Engineer: A tryptophan on a beta strand marks this site on the target, an archaeal cyclophilin TM1367-like domain-containing protein.

The target sequence is: MSKLKITFKGLGDVLVEVYSNKEEIVDKIISSIPLELSAKLWGGEVYVELPADLDIVCKGEREYVEIGEVAYAPSFRSICIYFNTTPRTYYSDKIRAEETVEVLGKVIKGIDLLSKVKPGCKVKIEHLKD

The starting design, an 84-residue minibinder, is: MLAVFLDIAEARSEEEAEKIAEKVQKIIDSLGLDFTAVVYQSPRDPNLWTVYAELLAPPSEVRRRKEAGEFEEIMKALRRLLNQ

This is the structural model for those sequences.
């Protein structure tokens, strides 16, 4: 299974394990993104907007996600990383995405960095294939 | 730690939302609450900014306070006092 290395400038790296059934979608997304992205925050979610006209077909969209999961959000064309509950979660302990998302993988290292990310932090995503 | 967000108000710009958040924080402080006023832009609507009262607490504390109805009471009180 491949990995993503997500570098937050000035903070460090987060390592993501890609789910085996999501390798094709991840490969399509990563091959189309620019070298440098910019972080945004929405409660316990860090997300980066993807530029341009990506044509990503989602088949396993979910409303609820788990701590450390990484997803593609078609409604706002973003890669999302969840490290805590979101504003749409209300006061539940089940993390609720802003809208349905395609879950791609899970953070296996560096999750504690995510709470330190500020808006505008420069982000780089690298696909590490075996 | 689990984050709790109570929806208090909406605005159409970051500047407007931050001003509302300042007012909400003053009300929070006057009531002695353990929340912080925060602002987030909607991921889907860039012109929508929402002011939340945010609490970070252990999951067991969140569950206890939720079951006691505390979050609903606080949310309603903050909304009411903001609109006076």
């Amino acid at each position: 299974m491949s990995k993503l290395k997500i570098t937050f400038k000035g903070l460090g790296d987060v390592l993501v394990e890609v789910y085996s059934n999501k390798e094709e979608i991840v490969d399509k997304i990563i091959s189309s993104i620019p070298l440098e992205l910019s972080a945004k925050l929405w409660g316990g979610e860090v997300y980066v907007e993807l530029p341009a006209d990506l044509d990503i077909v989602c088949k396993g969209e979910r409303e609820y996600v788990e701590i450390g999961e990484v997803a593609y959000a078609p409604s706002f064309r973003s890669i999302c990383i969840y490290f805590n509950t979101t504003p749409r979660t209300y006061y539940s302990d089940k993390i609720r995405a802003e809208e349905t998302v395609e879950v791609l993988g899970k953070v296996i290292k560096g999750i504690d960095l995510l709470s330190k990310v500020k808006p505008g932090c420069k982000v780089k995503i690298e696909h590490l294939k075996d | 730690m689990l984050a709790v967000f109570l929806d208090i108000a909406e605005a159409r710009s970051e500047e407007e939302a931050e001003k509302i958040a300042e007012k909400v924080q003053k009300i929070i402080d006057s009531l002695g609450l353990d929340f912080t006023a925060v602002v987030y832009q909607s991921p889907r609507d860039p012109n929508l900014w929402t002011v939340y009262a945010e609490l970070l607490a252990p999951p067991s504390e969140v569950r206890r306070r939720k079951e006691a109805g505390e979050f609903e009471e606080i949310m309603k009180a903050l909304r009411r006092l903001l609109n006076q």

What are the comparisons based on?

Analyst: The structures are predictions, and every verdict on binding is calculated from them, not measured.

Engineer: The first candidate has A3L, in the binder's first strand. What happens?

Analyst: Computed binding goes up, and this becomes the working design. The alanine already makes backbone hydrogen bonds to target N84 and T85. Leucine keeps them and rests its longer side chain against N84, which probably accounts for the gain.

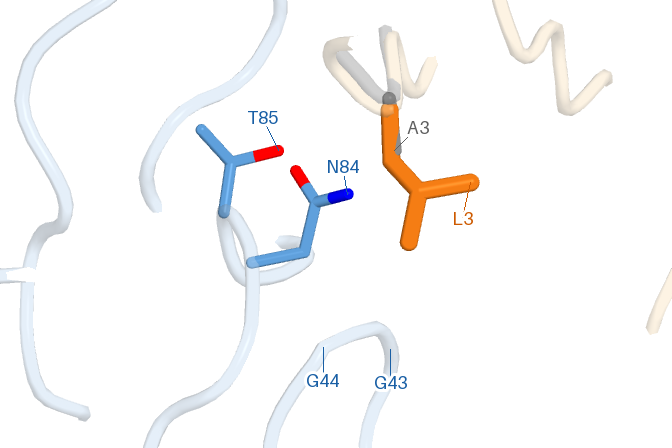
Binder A3L, old side chain gray and new orange, with target G43, G44, N84 and T85 in blue. These views use one predicted model apiece and draw its polar contacts as dashes; the text counts only contacts that most of the models share.

Engineer: What about M1E, S42E, R44L and P46K, all in binder loops?

Analyst: The calculation favors the set, and all four carry forward. Where serine only grazes target E98, binder E42 hydrogen-bonds to the target's tryptophan, W42. Binder K46, unlike the proline, forms a salt bridge with target E49, though it also approaches the like charge of target K40. Position 1 keeps its backbone bond to target N84, and position 44 stays against target F76 and E98. The new polar contacts may help, but no single substitution can take the credit.

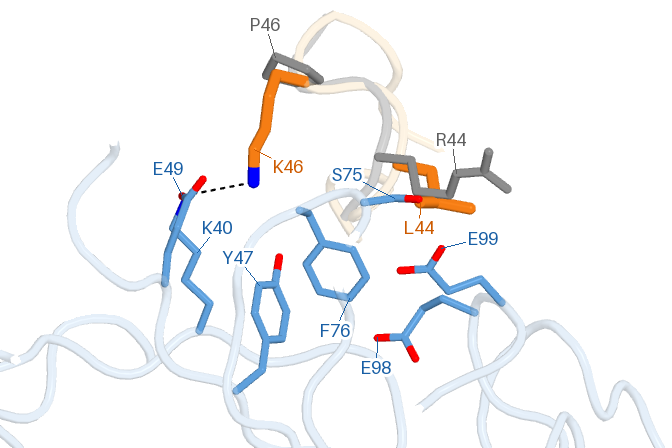
Binder R44L and P46K near target K40, E49, F76 and E98.

Engineer: And E15A, in the binder's first helix?

Analyst: Predicted binding is about the same, so it is not kept. Neither side chain has a lasting contact with the target.

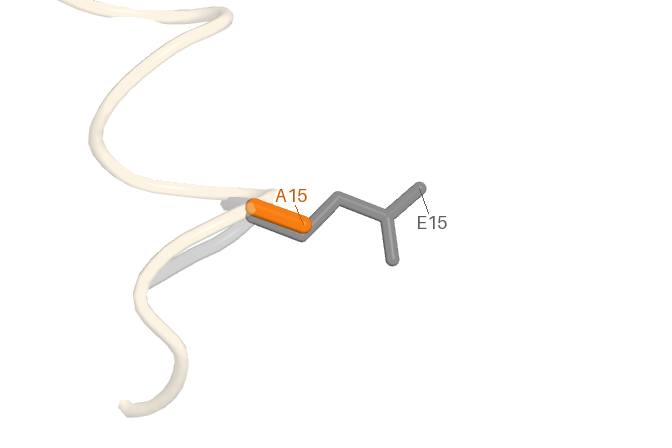
Binder E15A, with no target residue near enough to draw.

Engineer: What does K19R do in that helix?

Analyst: The calculation is indifferent. One positive side chain replaces another away from the interface, and the working design keeps K19.

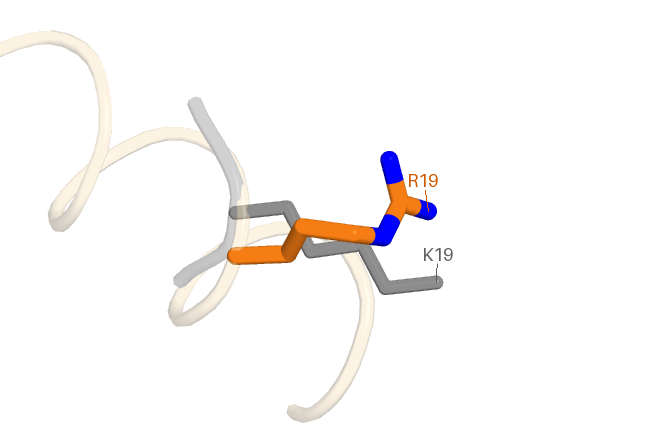
Binder K19R, with no target residue within drawing range.

Engineer: How do L6F in the first strand, L44K in the loop and Y52R in the third strand fare together?

Analyst: They make a far poorer predicted binder and are dropped. In the working design, L6 lies against target Y91, L44 against target F76 and E98, and Y52 against target P87. The candidate cannot be placed reliably, so its contacts are unknown. Putting charges beside nonpolar rings could be costly, as could the bulkier phenylalanine.

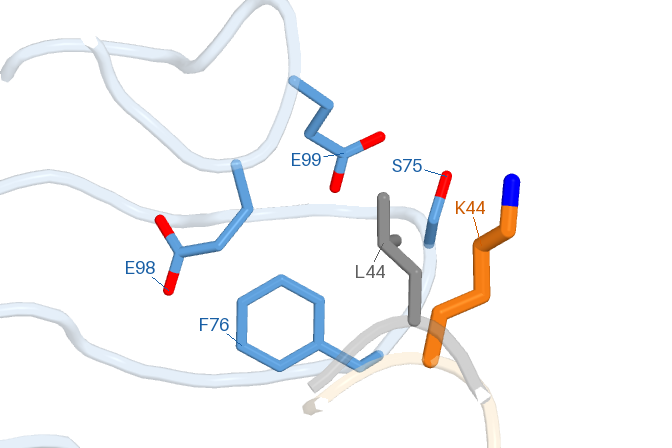
Binder L44K, overlaid on the working design's pose, near target S75, F76, E98 and E99.

Engineer: Suppose the binder takes K46S in the loop, K66R in the second helix and F71Y in the third?

Analyst: Computed binding holds level, and none is adopted. Binder R66 touches target Y91 as the lysine does, but S46 loses both the bridge to target E49 and the proximity to target K40. Binder positions 6 and 71 let go of Y91, and binder L2 leaves target D93. The contacts do not explain why these losses cost so little.

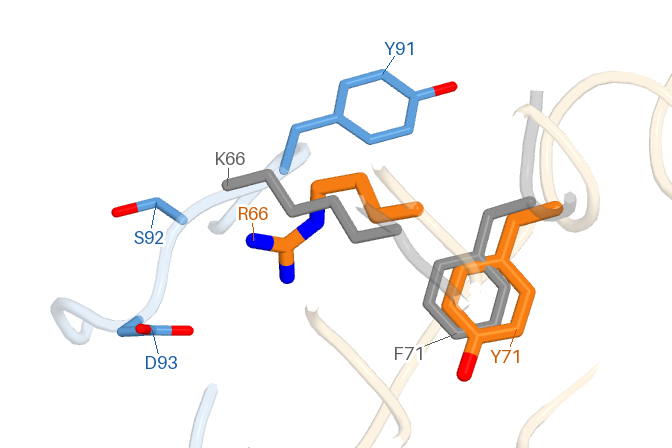
Binder K66R and F71Y beside target Y91, S92 and D93.

Engineer: What if L44R restores the binder's original arginine?

Analyst: There is no real change in predicted binding, and L44 stays. Arginine also lies against target F76 and E98, adding a hydrogen bond to the E98 backbone. This suggests that R44L contributes little to the earlier gain.

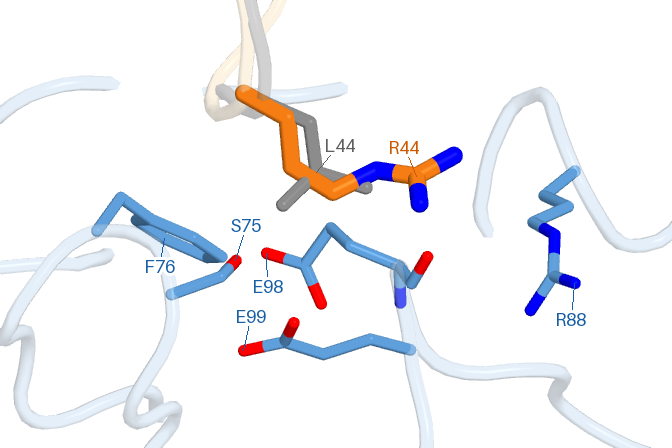
Binder L44R among target S75, F76, R88, E98 and E99.

Engineer: And F71K alone, in the binder's third helix?

Analyst: It is an equivalent predicted binder, so F71 remains. Lysine meets target Y91 as phenylalanine does, presumably through its hydrocarbon stem, and binder V62 gains contact with Y91. An aromatic ring seems optional here.

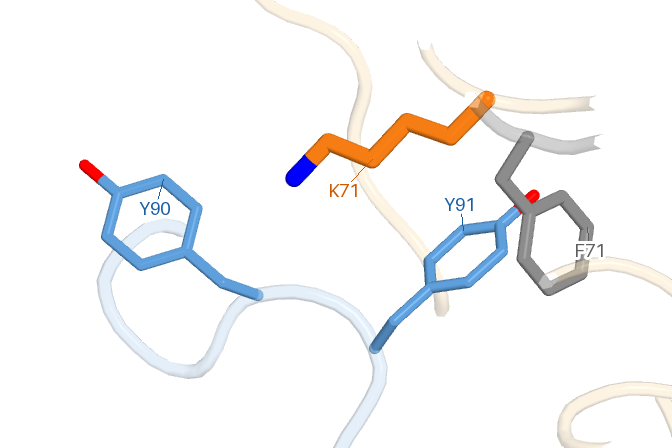
Binder F71K next to target Y90 and Y91.

Engineer: How about L44M in the binder's loop?

Analyst: The calculation has no preference, and the working design stands. Methionine keeps leucine's contacts with target F76 and E98 and also reaches S75 and E99. Apparently several side chains with enough hydrocarbon can cover this patch.

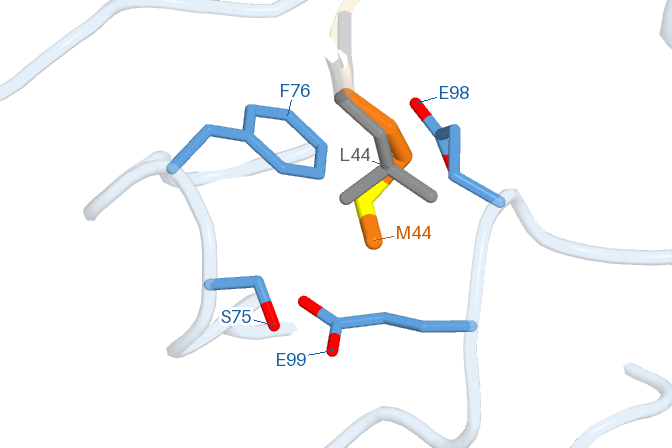
Binder L44M with target S75, F76, E98 and E99.

Engineer: What comes of E1P and L44R in loops, with F5L and Q41M in the first and second strands?

Analyst: Computed binding goes down sharply, and the set is discarded. No dependable pose emerges. In the working design, F5 sits against target G43, T86 and P87 and shares a backbone hydrogen bond with target Y90. Binder E1 bonds to target N84, while binder Q41 only skims the surface. As L44R is neutral alone, suspicion falls on the others, perhaps the lost ring or proline's constrained backbone.

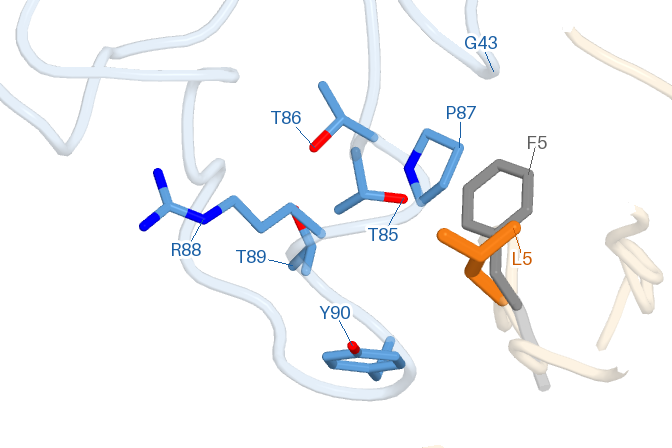
Binder F5L, overlaid on the working design's pose, near target G43, T86, P87 and Y90.

Engineer: What about E15A together with N47D in a binder loop and M75K in the third helix?

Analyst: Predicted binding is stronger, and all three enter the working design. The contacts offer little explanation. Positions 15 and 47 have no steady target partner before or after, and K75 merely brushes target Y91, where methionine has no stable contact. E15A is neutral alone, which points to the other substitutions or the combination.

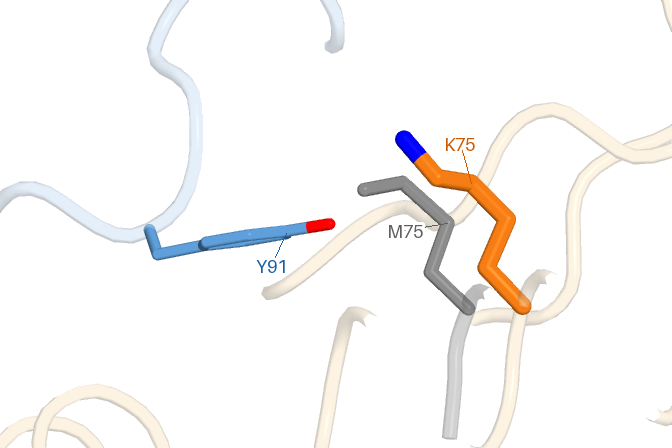
Binder M75K near target Y91.

Engineer: What does P43F do, in the loop after the binder's second strand?

Analyst: The calculation strongly disfavors it, so P43 stays. Proline nestles among target W42, Y47, F76 and E98. Phenylalanine retains these contacts except Y47, and neighboring binder L44 comes away from E98. Proline's compact ring stacks well on aromatic faces and stiffens a loop, so shape and rigidity probably matter more here than hydrophobic bulk.

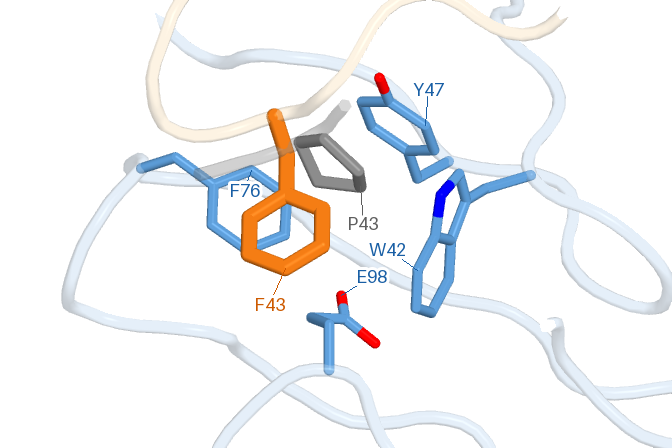
Binder P43F among target W42, Y47, F76 and E98.

Engineer: And L3P and Q41E in the strands, with E42S and K46P in the loop?

Analyst: Predicted binding is much weaker, and nothing carries forward. Binder P3 still touches target N84 and bonds to T85, but the backbone bond to N84 disappears, consistent with proline lacking an amide hydrogen. The loop gives up its hydrogen bond to target W42 and its bridge to target E49, with S42 just grazing target Y47. Binder E41 gains a salt bridge to target K40, and binder L44 reaches target E99, evidently without compensating. The losses cannot be weighed separately.

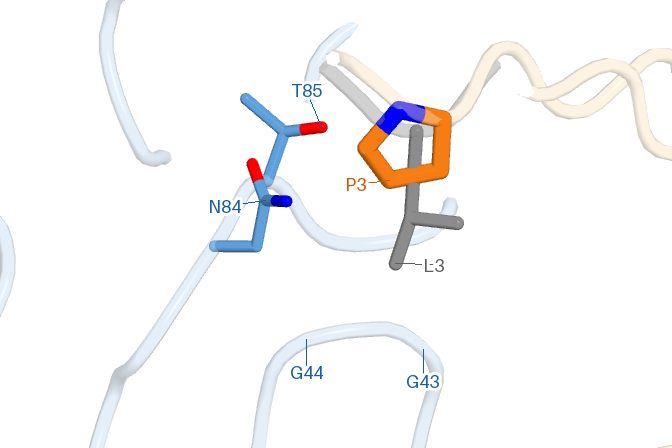
Binder L3P beside target G43, G44, N84 and T85.

Engineer: How does a candidate with E1R, F5Y and P43S compare?

Analyst: It is a poorer predicted binder and is set aside. Binder R1 keeps the backbone bond to target N84, and Y5 covers target G43, T86 and P87 as phenylalanine does. Binder S43 still touches target Y47 and F76 and now hydrogen-bonds to E98, but loses W42. That loss is a plausible cause, though it is not isolated.

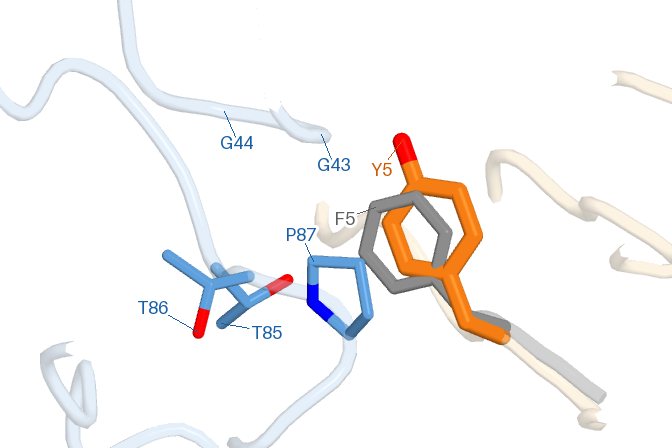
Binder F5Y with target G43, T86 and P87.

Engineer: What about L3Y, in the binder's first strand?

Analyst: Computed binding is essentially unchanged, so L3 is retained. Tyrosine preserves the backbone bonds and the packing against target N84, and extends to target G43 and G44. Covering N84 may be the useful feature it shares with leucine.

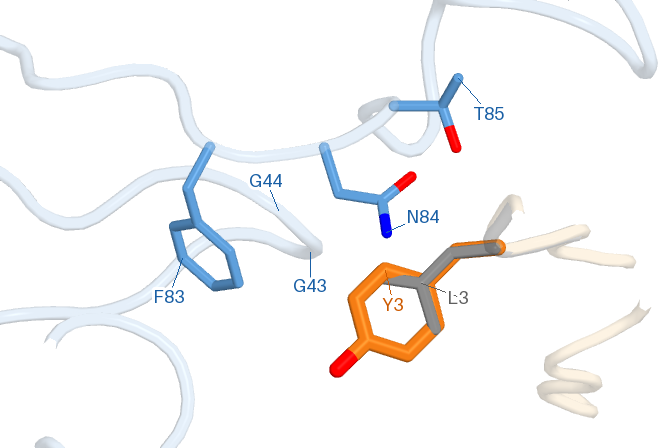
Binder L3Y near target G43, G44, N84 and T85.

Engineer: Suppose L3S, F5I and Y40L in the strands accompany P43G in the loop?

Analyst: That candidate is heavily disfavored by the calculation and is not kept. Its placement is too uncertain to read contacts from. It shrinks the side chain covering target N84 and removes the rings of binder F5, P43 and Y40, the last of which lies on target L41, W42 and G43. Packing probably suffers in several places, and glycine may loosen the loop.

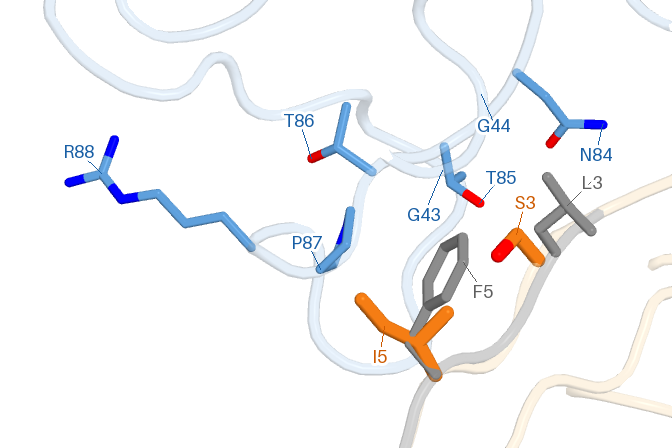
Binder F5I and L3S, overlaid on the working design's pose, near target G43, N84, T85, T86 and P87.

Engineer: What follows from L2I, L3Y, F5E and Q41V, all in binder strands?

Analyst: Computed binding goes down steeply, so the working design is unchanged. No trustworthy pose shows what becomes of binder L2's contact with target D93, or of binder Q41's glancing contacts. L3Y is tolerated alone. F5E is a reasonable suspect, since it puts a charge where a nonpolar ring covers target G43, T86 and P87, but the others may contribute.

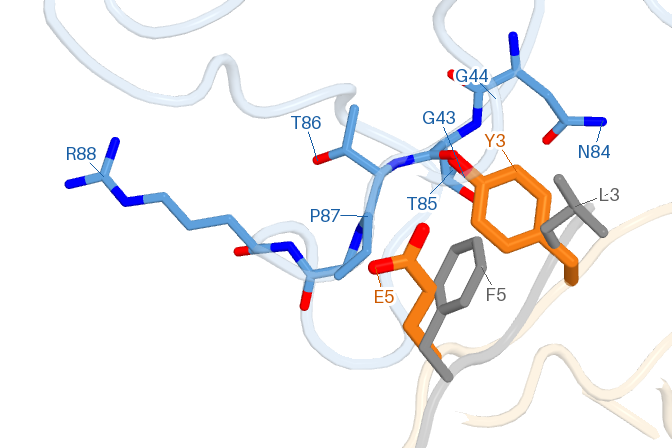
Binder F5E and L3Y, overlaid on the working design's pose, near target G43, N84, T86 and P87.

Engineer: And Y40F and Q41M in the second strand, with P43R in the loop?

Analyst: Predicted binding is far weaker, and these are left out. The candidate has no reliable position on the target. Y40F removes only a hydroxyl and Q41M alters a marginal contact, whereas P43R brings a long, charged chain to proline's aromatic niche. That makes P43R the likeliest cause, by inference only.

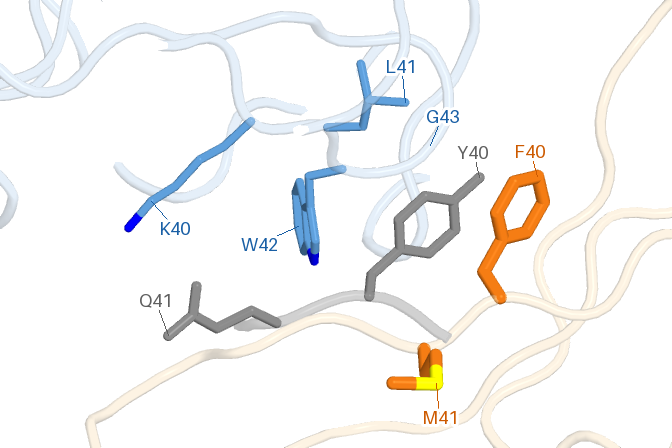
Binder Y40F and Q41M, overlaid on the working design's pose, beside target K40, L41, W42 and G43.

Engineer: Which design comes out best overall?

Analyst: The one carrying M1E, A3L, E15A, S42E, R44L, P46K, N47D and M75K. It is a far better predicted binder than the start, and its interface is modelled with confidence.

Its sequence is: ELLVFLDIAEARSEAEAEKIAEKVQKIIDSLGLDFTAVVYQEPLDKDLWTVYAELLAPPSEVRRRKEAGEFEEIKKALRRLLNQ

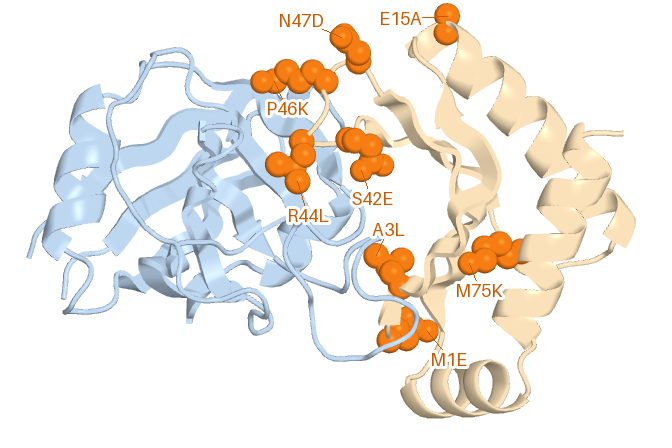
The final complex, target pale blue and binder pale orange, with side chains that differ from the start as orange spheres.

Engineer: So what does this target want from a binder?

Analyst: The predictions favor a first strand with backbone hydrogen bonds to target N84 and T85, and a side chain at binder position 3, leucine or tyrosine, that covers N84. They favor proline at binder position 43, against target W42, Y47 and F76. Binder F5 on target T86 and P87, and binder Y40 on target L41 and W42, look worth keeping as aromatics, though that evidence comes from combined substitutions. The same caution applies to binder E42 and K46, which pair with target W42 and E49, and K46 appears dispensable in one combination.

Binder V4, L6, V62, K66, F71 and E72 surround target Y91, with lysine also accepted at 71. Binder position 44 takes leucine, methionine or arginine about equally. The predictions argue against phenylalanine at binder position 43 and, less directly, against other replacements of that proline, proline at position 3, or losing the ring at position 5. Extra contacts alone do not reliably raise computed binding.